Side-chain substitutions in a minibinder against OmpA

The target is the major outer membrane protein OmpA from Bacteroidales.

Target sequence: MVVEQPKPAPVVEQPQPKKEVVVEPMKQNIFFAINSAKIQDDQQSKIASLVDYMEKHPAAKVSVTGYADVDTGNPRINSKLSEKRANNVAEALKAKGIAADRIKVDYKGDTVQPYNTPKENRVSICIAE

Starting binder sequence: MSVAERLAEIFRQVEELAQEFEDAGMYEEAYELYERFFEIRLDHEDELSDEDEDWYIRTLDRRFRRYKRLIEEARRRQ

Predicted starting complex, target first:
């Protein structure tokens, strides 16, 4: 005659403190058409990736830095254009639920060319970490 | 009146005033008018058709290049 033993109750673990090793930053380049700050449809998956990263890493912040290529326009309008490019990305992140205090916005106009081609310098560079 | 129609009306007025400045040799003032319109258009960019947006982008680029040349030429004559 086999006597069945009661199943042990599940062990409820207490939450462990969240001390994390530095996670690899996420970098996304949001590219723009010439003289435009509109976030094009083909760039939207990059916004979604940043949001997913920020949701998975509640302590993470994102820096968004806008740029304009030096070969188009002038320094004054390129300053404004780069600002709008950064702000449009920040607004897109906020619209998807990222708190404003987790988003740092900066812009460089055409004073810094992070890449080698004008097309690549029409960009908002996002670094989440 | 739509934002696109209002922008078109503003642009015509900018062109008229910029021409008056140009005729008076006031090239920097004409240039600044087009800079101001560029900023207004940029703030309303999402409310424009792709065709209107492309037209403004090309037209403003030509106007900026023209007035930069005129300003430079006027300065060299001084």
């Amino acid at each position: 005659m086999v006597v069945e033993q009661p199943k042990p109750a599940p062990v409820v673990e207490q939450p462990q403190p969240k001390k994390e090793v530095v996670v690899e930053p996420m970098k996304q380049n949001i590219f723009f058409a010439i003289n435009s700050a509109k976030i094009q449809d083909d760039q939207q998956s990059k916004i979604a990736s940043l949001v997913d990263y920020m949701e998975k890493h509640p302590a993470a912040k994102v820096s968004v830095t806008g740029y304009a290529d030096v070969d188009t326009g002038n320094p004054r309008i390129n300053s404004k254009l780069s600002e709008k490019r950064a702000n449009n990305v920040a607004e897109a992140l906020k619209a998807k639920g990222i708190a404003a205090d987790r988003i740092k916005v900066d812009y460089k106009g055409d004073t810094v060319q992070p890449y080698n081609t004008p097309k690549e310098n029409r960009v908002s560079i996002c670094i989440a970490e | 009146m739509s934002v696109a129609e209002r922008l078109a009306e503003i642009f015509r007025q900018v062109e008229e005033l910029a021409q008056e400045f140009e005729d008076a040799g006031m090239y920097e003032e004409a240039y600044e008018l087009y800079e101001r319109f560029f900023e207004i258009r940029l703030d309303h960019e999402d409310e424009l058709s792709d065709e209107d947006e492309d037209w403004y982008i090309r037209t403003l680029d030509r106007r900026f290049r023209r007035y930069k040349r005129l300003i430079e030429e006027a300065r060299r004559r001084q």

All structures and effects on binding described here are computed from predictions of the interface, and none is measured.

Problem: What does I57N, in helix 3, do to the starting binder?

Solution: The modelled interaction gets much stronger. Isoleucine only rested against target N35. Asparagine keeps that contact and hydrogen bonds to the backbone of target I34, while its own backbone bonds to target N35. A small polar residue seems to suit this loop. The mutant becomes the parent, the design on which substitutions are made and against which they are judged.

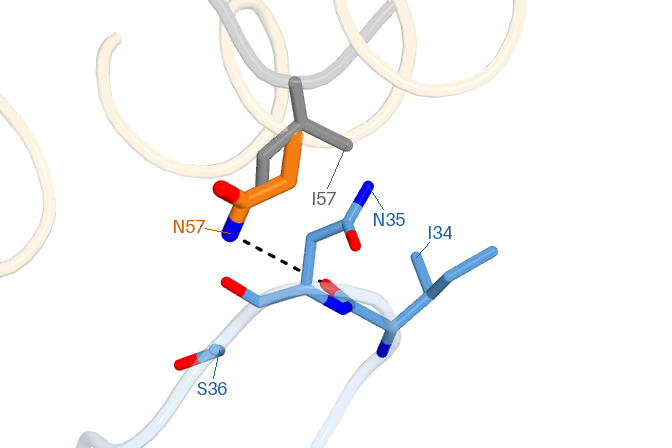
I57N, with the old side chain in gray, the new one in orange, and target I34, N35 and S36 in blue. These views use one predicted model apiece and draw its polar contacts as dashes; the text counts only contacts that most of the models share.

Problem: How does N57L, at the same site, compare?

Solution: It is expected to reduce affinity sharply. Leucine still touches target N35, but both hydrogen bonds disappear, which supports a preference for polarity here. The parent keeps N57.

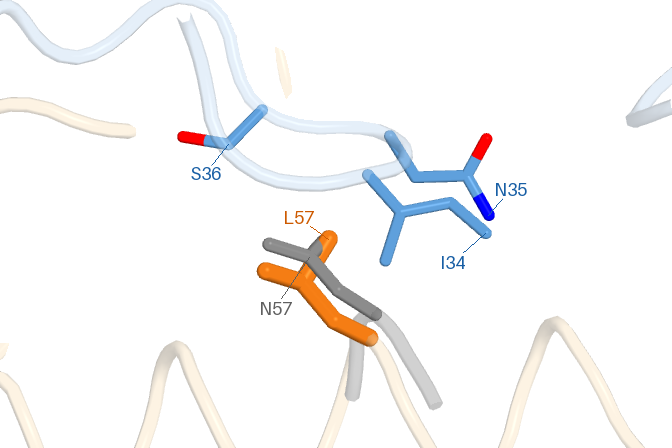
N57L beside target I34, N35 and S36.

Problem: What follows when E35D shortens an acidic side chain in helix 2?

Solution: Predicted binding weakens, so E35 stays. Like glutamate, aspartate hydrogen bonds to target N74, pairs with target R76 and touches target I77. The mutant even adds polar contacts, though binder E45 loses its packing against target S36. The contacts do not readily explain the result.

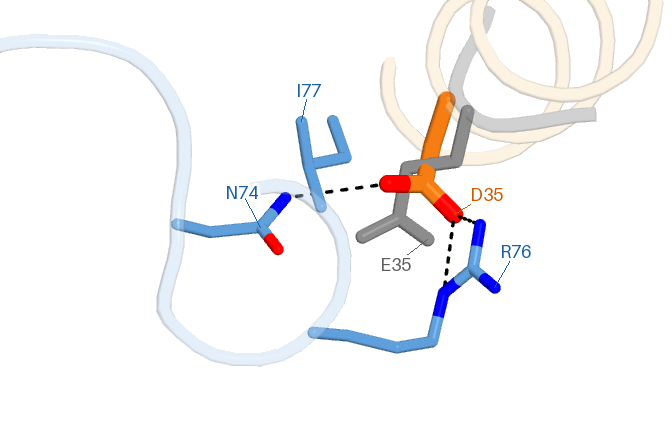
E35D with target N74, R76 and I77.

Problem: Y31F removes a hydroxyl group in helix 2. What is the effect?

Solution: The modelled interaction is essentially unchanged, and the parent stands. Tyrosine's hydrogen bond to target N74 gives way to packing against target N74 and I77, perhaps an even trade.

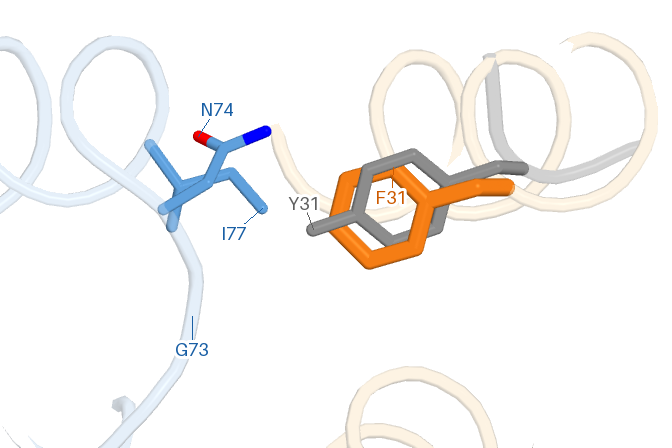
Y31F near target G73, N74 and I77.

Problem: How does F38L/D43L/D46S/R65H, spanning helices 2 and 3, fare?

Solution: Predicted affinity falls steeply, and the mutant is dropped. The smaller L38 no longer reaches target L81, and H65 loses arginine's hydrogen bond to the backbone of target D71. The two aspartates had only grazed target K84 and K38, and their replacements make no lasting contact. No single substitution can be blamed.

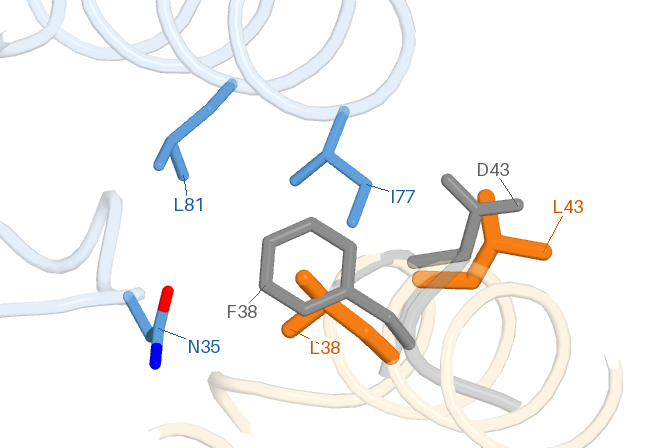
F38L and D43L with target N35, I77 and L81.

Problem: What happens with L42Y/E45L/D50R/K68R, on the same two helices?

Solution: The modelled interaction gets far weaker, so the parent is kept. There, L42 lies against target L81 and K84, E45 grips the target's S36 to K38 loop, D50 pairs with target K38, and K68 bonds to the backbone of target G73. The mutant cannot be placed reliably, so its contacts are unknown. Removing two acids near a target lysine may contribute.

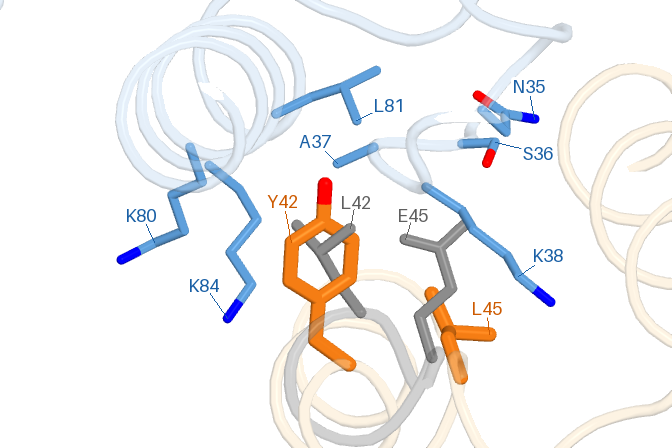
E45L and L42Y laid onto the parent's pose, with target S36, A37, K38, L81 and K84.

Problem: What comes of Y31M, which exchanges a helix 2 ring for a flexible chain?

Solution: It is expected to enhance affinity, and this mutant becomes the parent. Methionine gives up the hydrogen bond to target N74 and merely brushes it, while binder F64 gains packing against target G73. The benefit may be indirect, with flexibility letting nearby residues settle.

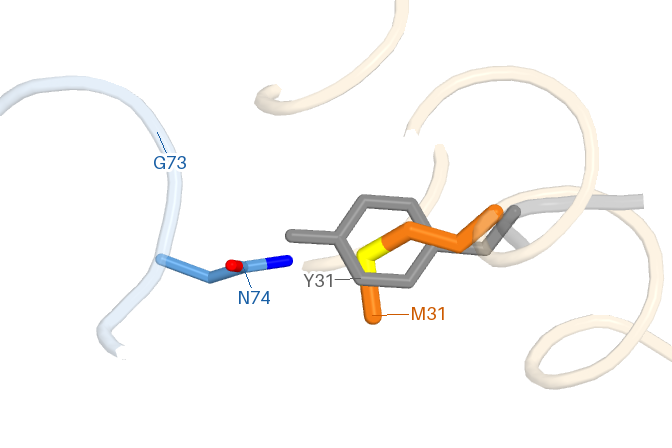
Y31M next to target G73 and N74.

Problem: Does E53Q, which neutralizes a charge in helix 3, matter?

Solution: Predicted binding stays about level, and the parent is retained. Glutamate's hydrogen bond to target S36 is replaced by a glancing contact with target K38, suggesting that the bond is dispensable.

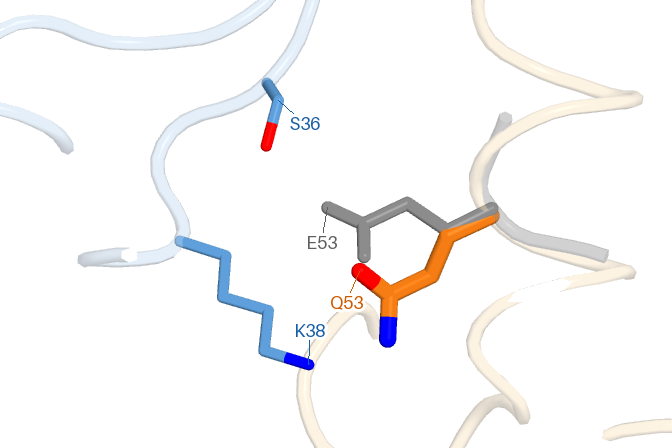
E53Q with target S36 and K38.

Problem: What does L42V/D43N/L60M/D61K do across helices 2 and 3?

Solution: It greatly weakens the modelled interaction and is set aside. V42 and N43 keep their predecessors' contacts, but M60 loses a faint touch on target N35, and K61 loses aspartate's packing against target I34. Binder E45 and N57 each also lose a hydrogen bond to that loop. A looser hold there is plausible, though the substitutions cannot be separated.

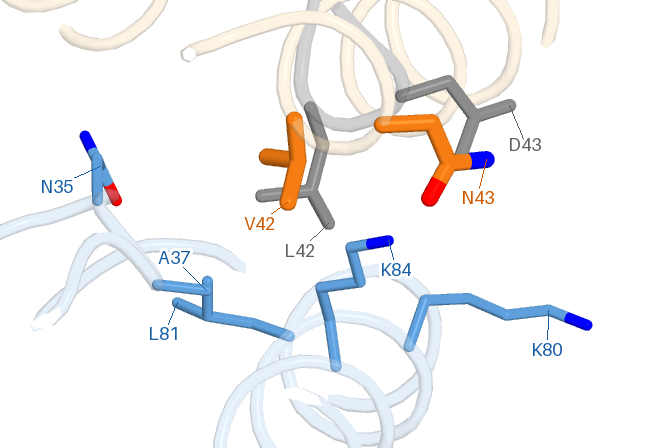
L42V and D43N with target N35, A37, K80, L81 and K84.

Problem: What about D61T alone, in helix 3?

Solution: Expected affinity is much lower, so D61 remains. Threonine trades packing against target I34 for a hydrogen bond to target N35, while binder R65 loses its bond to the backbone of target D71. Aspartate may help position that arginine, one helical turn away.

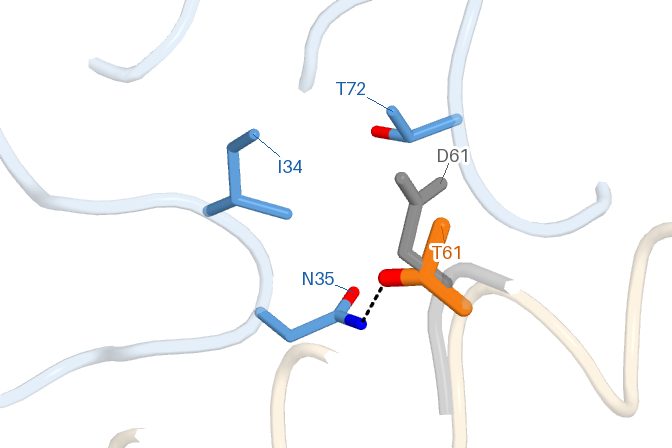
D61T among target I34, N35 and T72.

Problem: How does E39A/R41K/N57L/T59A, in helices 2 and 3, compare with the parent?

Solution: Computed binding is far weaker, and nothing is carried forward. A39 loses contact with target K80, K41 preserves the bond to the backbone of target N35, and position 59 has no stable contact either way. L57 again forfeits asparagine's hydrogen bonds. Its earlier result alone makes it a likely contributor.

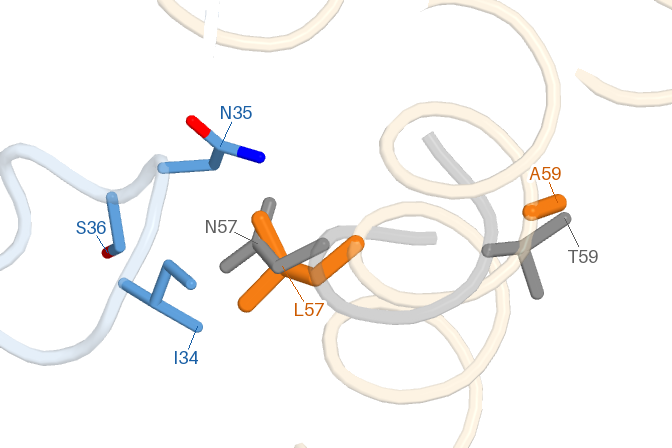
N57L and T59A with target I34, N35 and S36.

Problem: What is the effect of N57T in helix 3?

Solution: The modelled interaction holds steady, and the parent keeps N57. Threonine loses the bond to target I34 but retains both the packing and the backbone-mediated bond to target N35. Isoleucine and leucine lacked the latter bond, so it may be the more useful one.

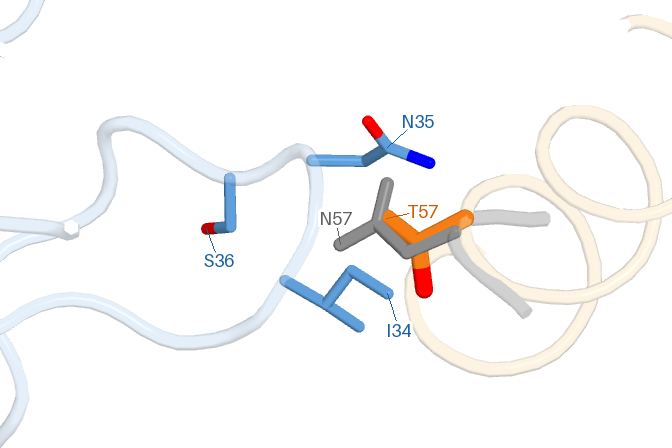
N57T beside target I34, N35 and S36.

Problem: E53M puts a nonpolar side chain in helix 3. What follows?

Solution: Little change in affinity is expected, and the parent stands. Methionine lies against target K38 instead of bonding to target S36. This position appears tolerant of quite different chemistries.

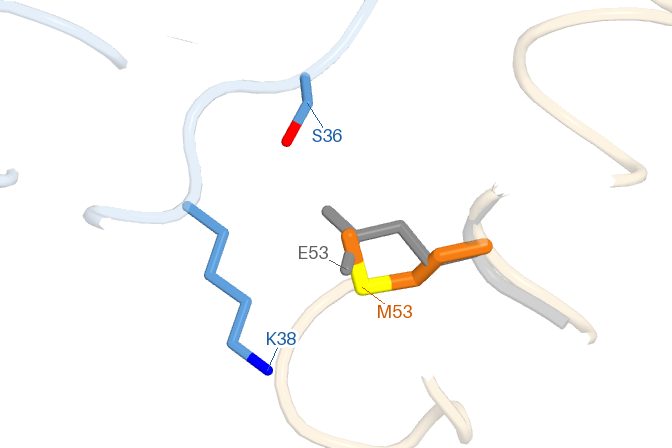
E53M near target S36 and K38.

Problem: What happens when F38Y adds a hydroxyl group in helix 2?

Solution: The modelled interaction gets weaker, so F38 stays. Tyrosine gains a hydrogen bond to target N35 and still meets target I77, but loses target L81, as leucine did here. Phenylalanine seems better suited to spanning this nonpolar patch.

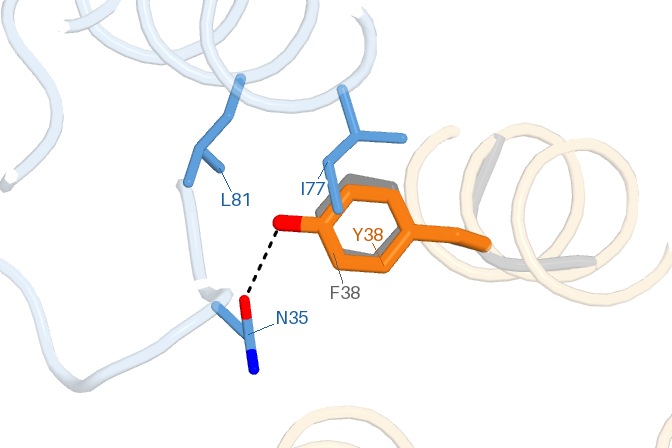
F38Y with target N35, I77 and L81.

Problem: How does M31H, in helix 2, fare?

Solution: A large loss of affinity is predicted, and M31 is retained. Both residues only skim target N74, but histidine undoes the packing of binder F64 against target G73. That fits an indirect role for methionine, without fully explaining the size of the loss.

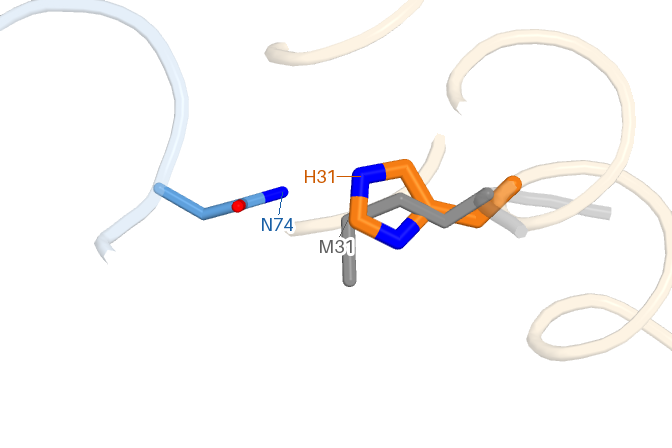
M31H beside target N74.

Problem: R65E reverses a charge in helix 3. What results?

Solution: Modelled binding becomes much weaker, and the parent keeps R65. The bond to the backbone of target D71 vanishes and the binder shifts, pulling its E35 away from target N74, R76 and I77 despite new contacts elsewhere. Repulsion between the glutamate and target D71 could contribute.

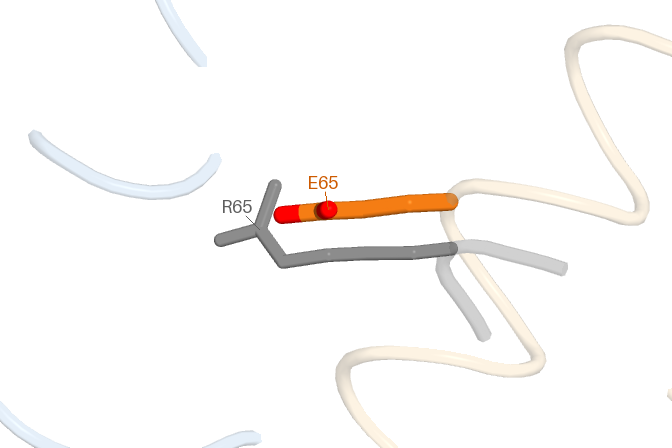
R65E, with the parent laid onto the mutant's pose.

Problem: What does the charge reversal E45K do in helix 2?

Solution: It is expected to reduce affinity and is not kept. Glutamate hydrogen bonded to target S36 and the backbone of target A37 and K38, whereas lysine touches target N88 instead. Lysine's side chain cannot accept bonds from backbone amides, which probably explains why it leaves the loop.

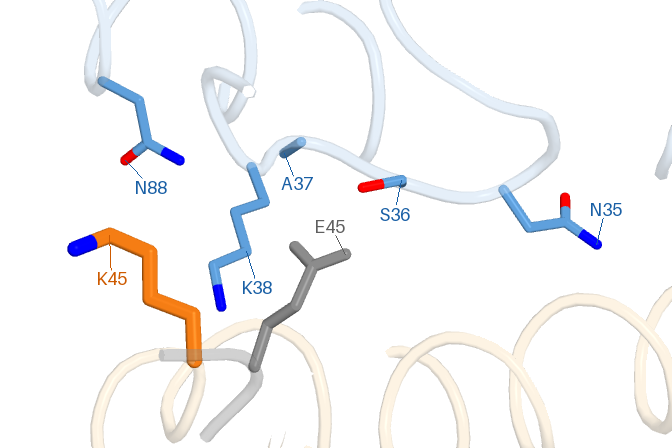
E45K with target S36, A37, K38 and N88.

Problem: How does E32R/R41K/E53L/R66E, across helices 2 and 3, compare?

Solution: The modelled interaction gets stronger, making this mutant the parent. Where E32 had no stable contact, R32 lies against target R76 despite their like charges. K41 keeps the bond to the backbone of target N35, L53 trades a bond to target S36 for packing against target K38, and position 66 remains uninvolved. Binder D43 gains a salt bridge to target K84, while binder E45 and N57 lose some loop contacts. The gain cannot be assigned to any one substitution.

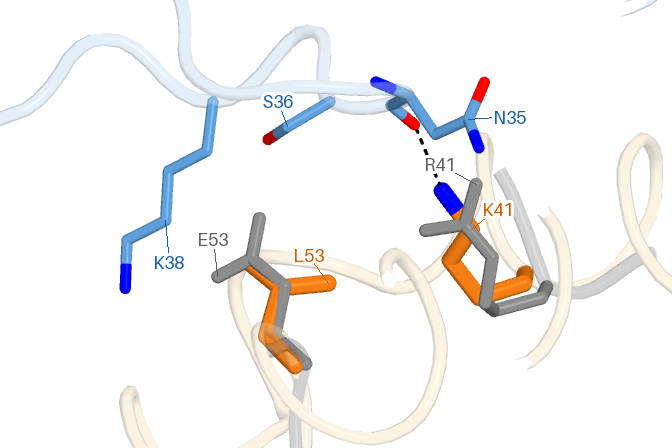
E53L and R41K with target N35, S36 and K38.

The best design overall carries Y31M/E32R/R41K/E53L/I57N/R66E. Its interface is confidently modelled, and it is predicted to bind much more strongly than the starting binder.

Final sequence: MSVAERLAEIFRQVEELAQEFEDAGMYEEAMRLYERFFEIKLDHEDELSDEDLDWYNRTLDRRFREYKRLIEEARRRQ

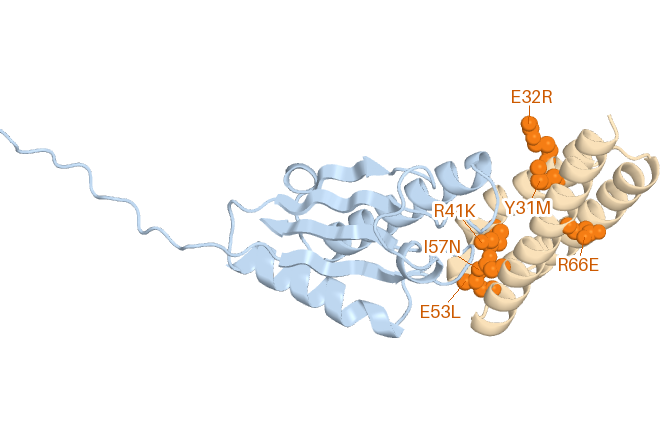
The final complex, with the target in pale blue, the binder in pale orange and the side chains changed from the start as orange spheres.

The predictions favor a binder that meets the target's I34 to K38 loop with polar residues: asparagine or threonine at binder position 57, glutamate at 45 and aspartate at 61. Against the target helix bearing I77 and L81, they favor phenylalanine at binder position 38, accompanied in the best design by leucine at 42. Near the target's D71 to N74 loop, they prefer arginine at binder position 65, glutamate at 35 and methionine at 31. Binder position 53 accepts charged, polar or nonpolar side chains.

The predictions argue against giving the binder leucine or isoleucine at 57, reversed charges at 45 or 65, histidine at 31, aspartate at 35, tyrosine at 38 or threonine at 61. Those last three each add a hydrogen bond yet lower predicted affinity, so a new bond should be weighed against what changes around it.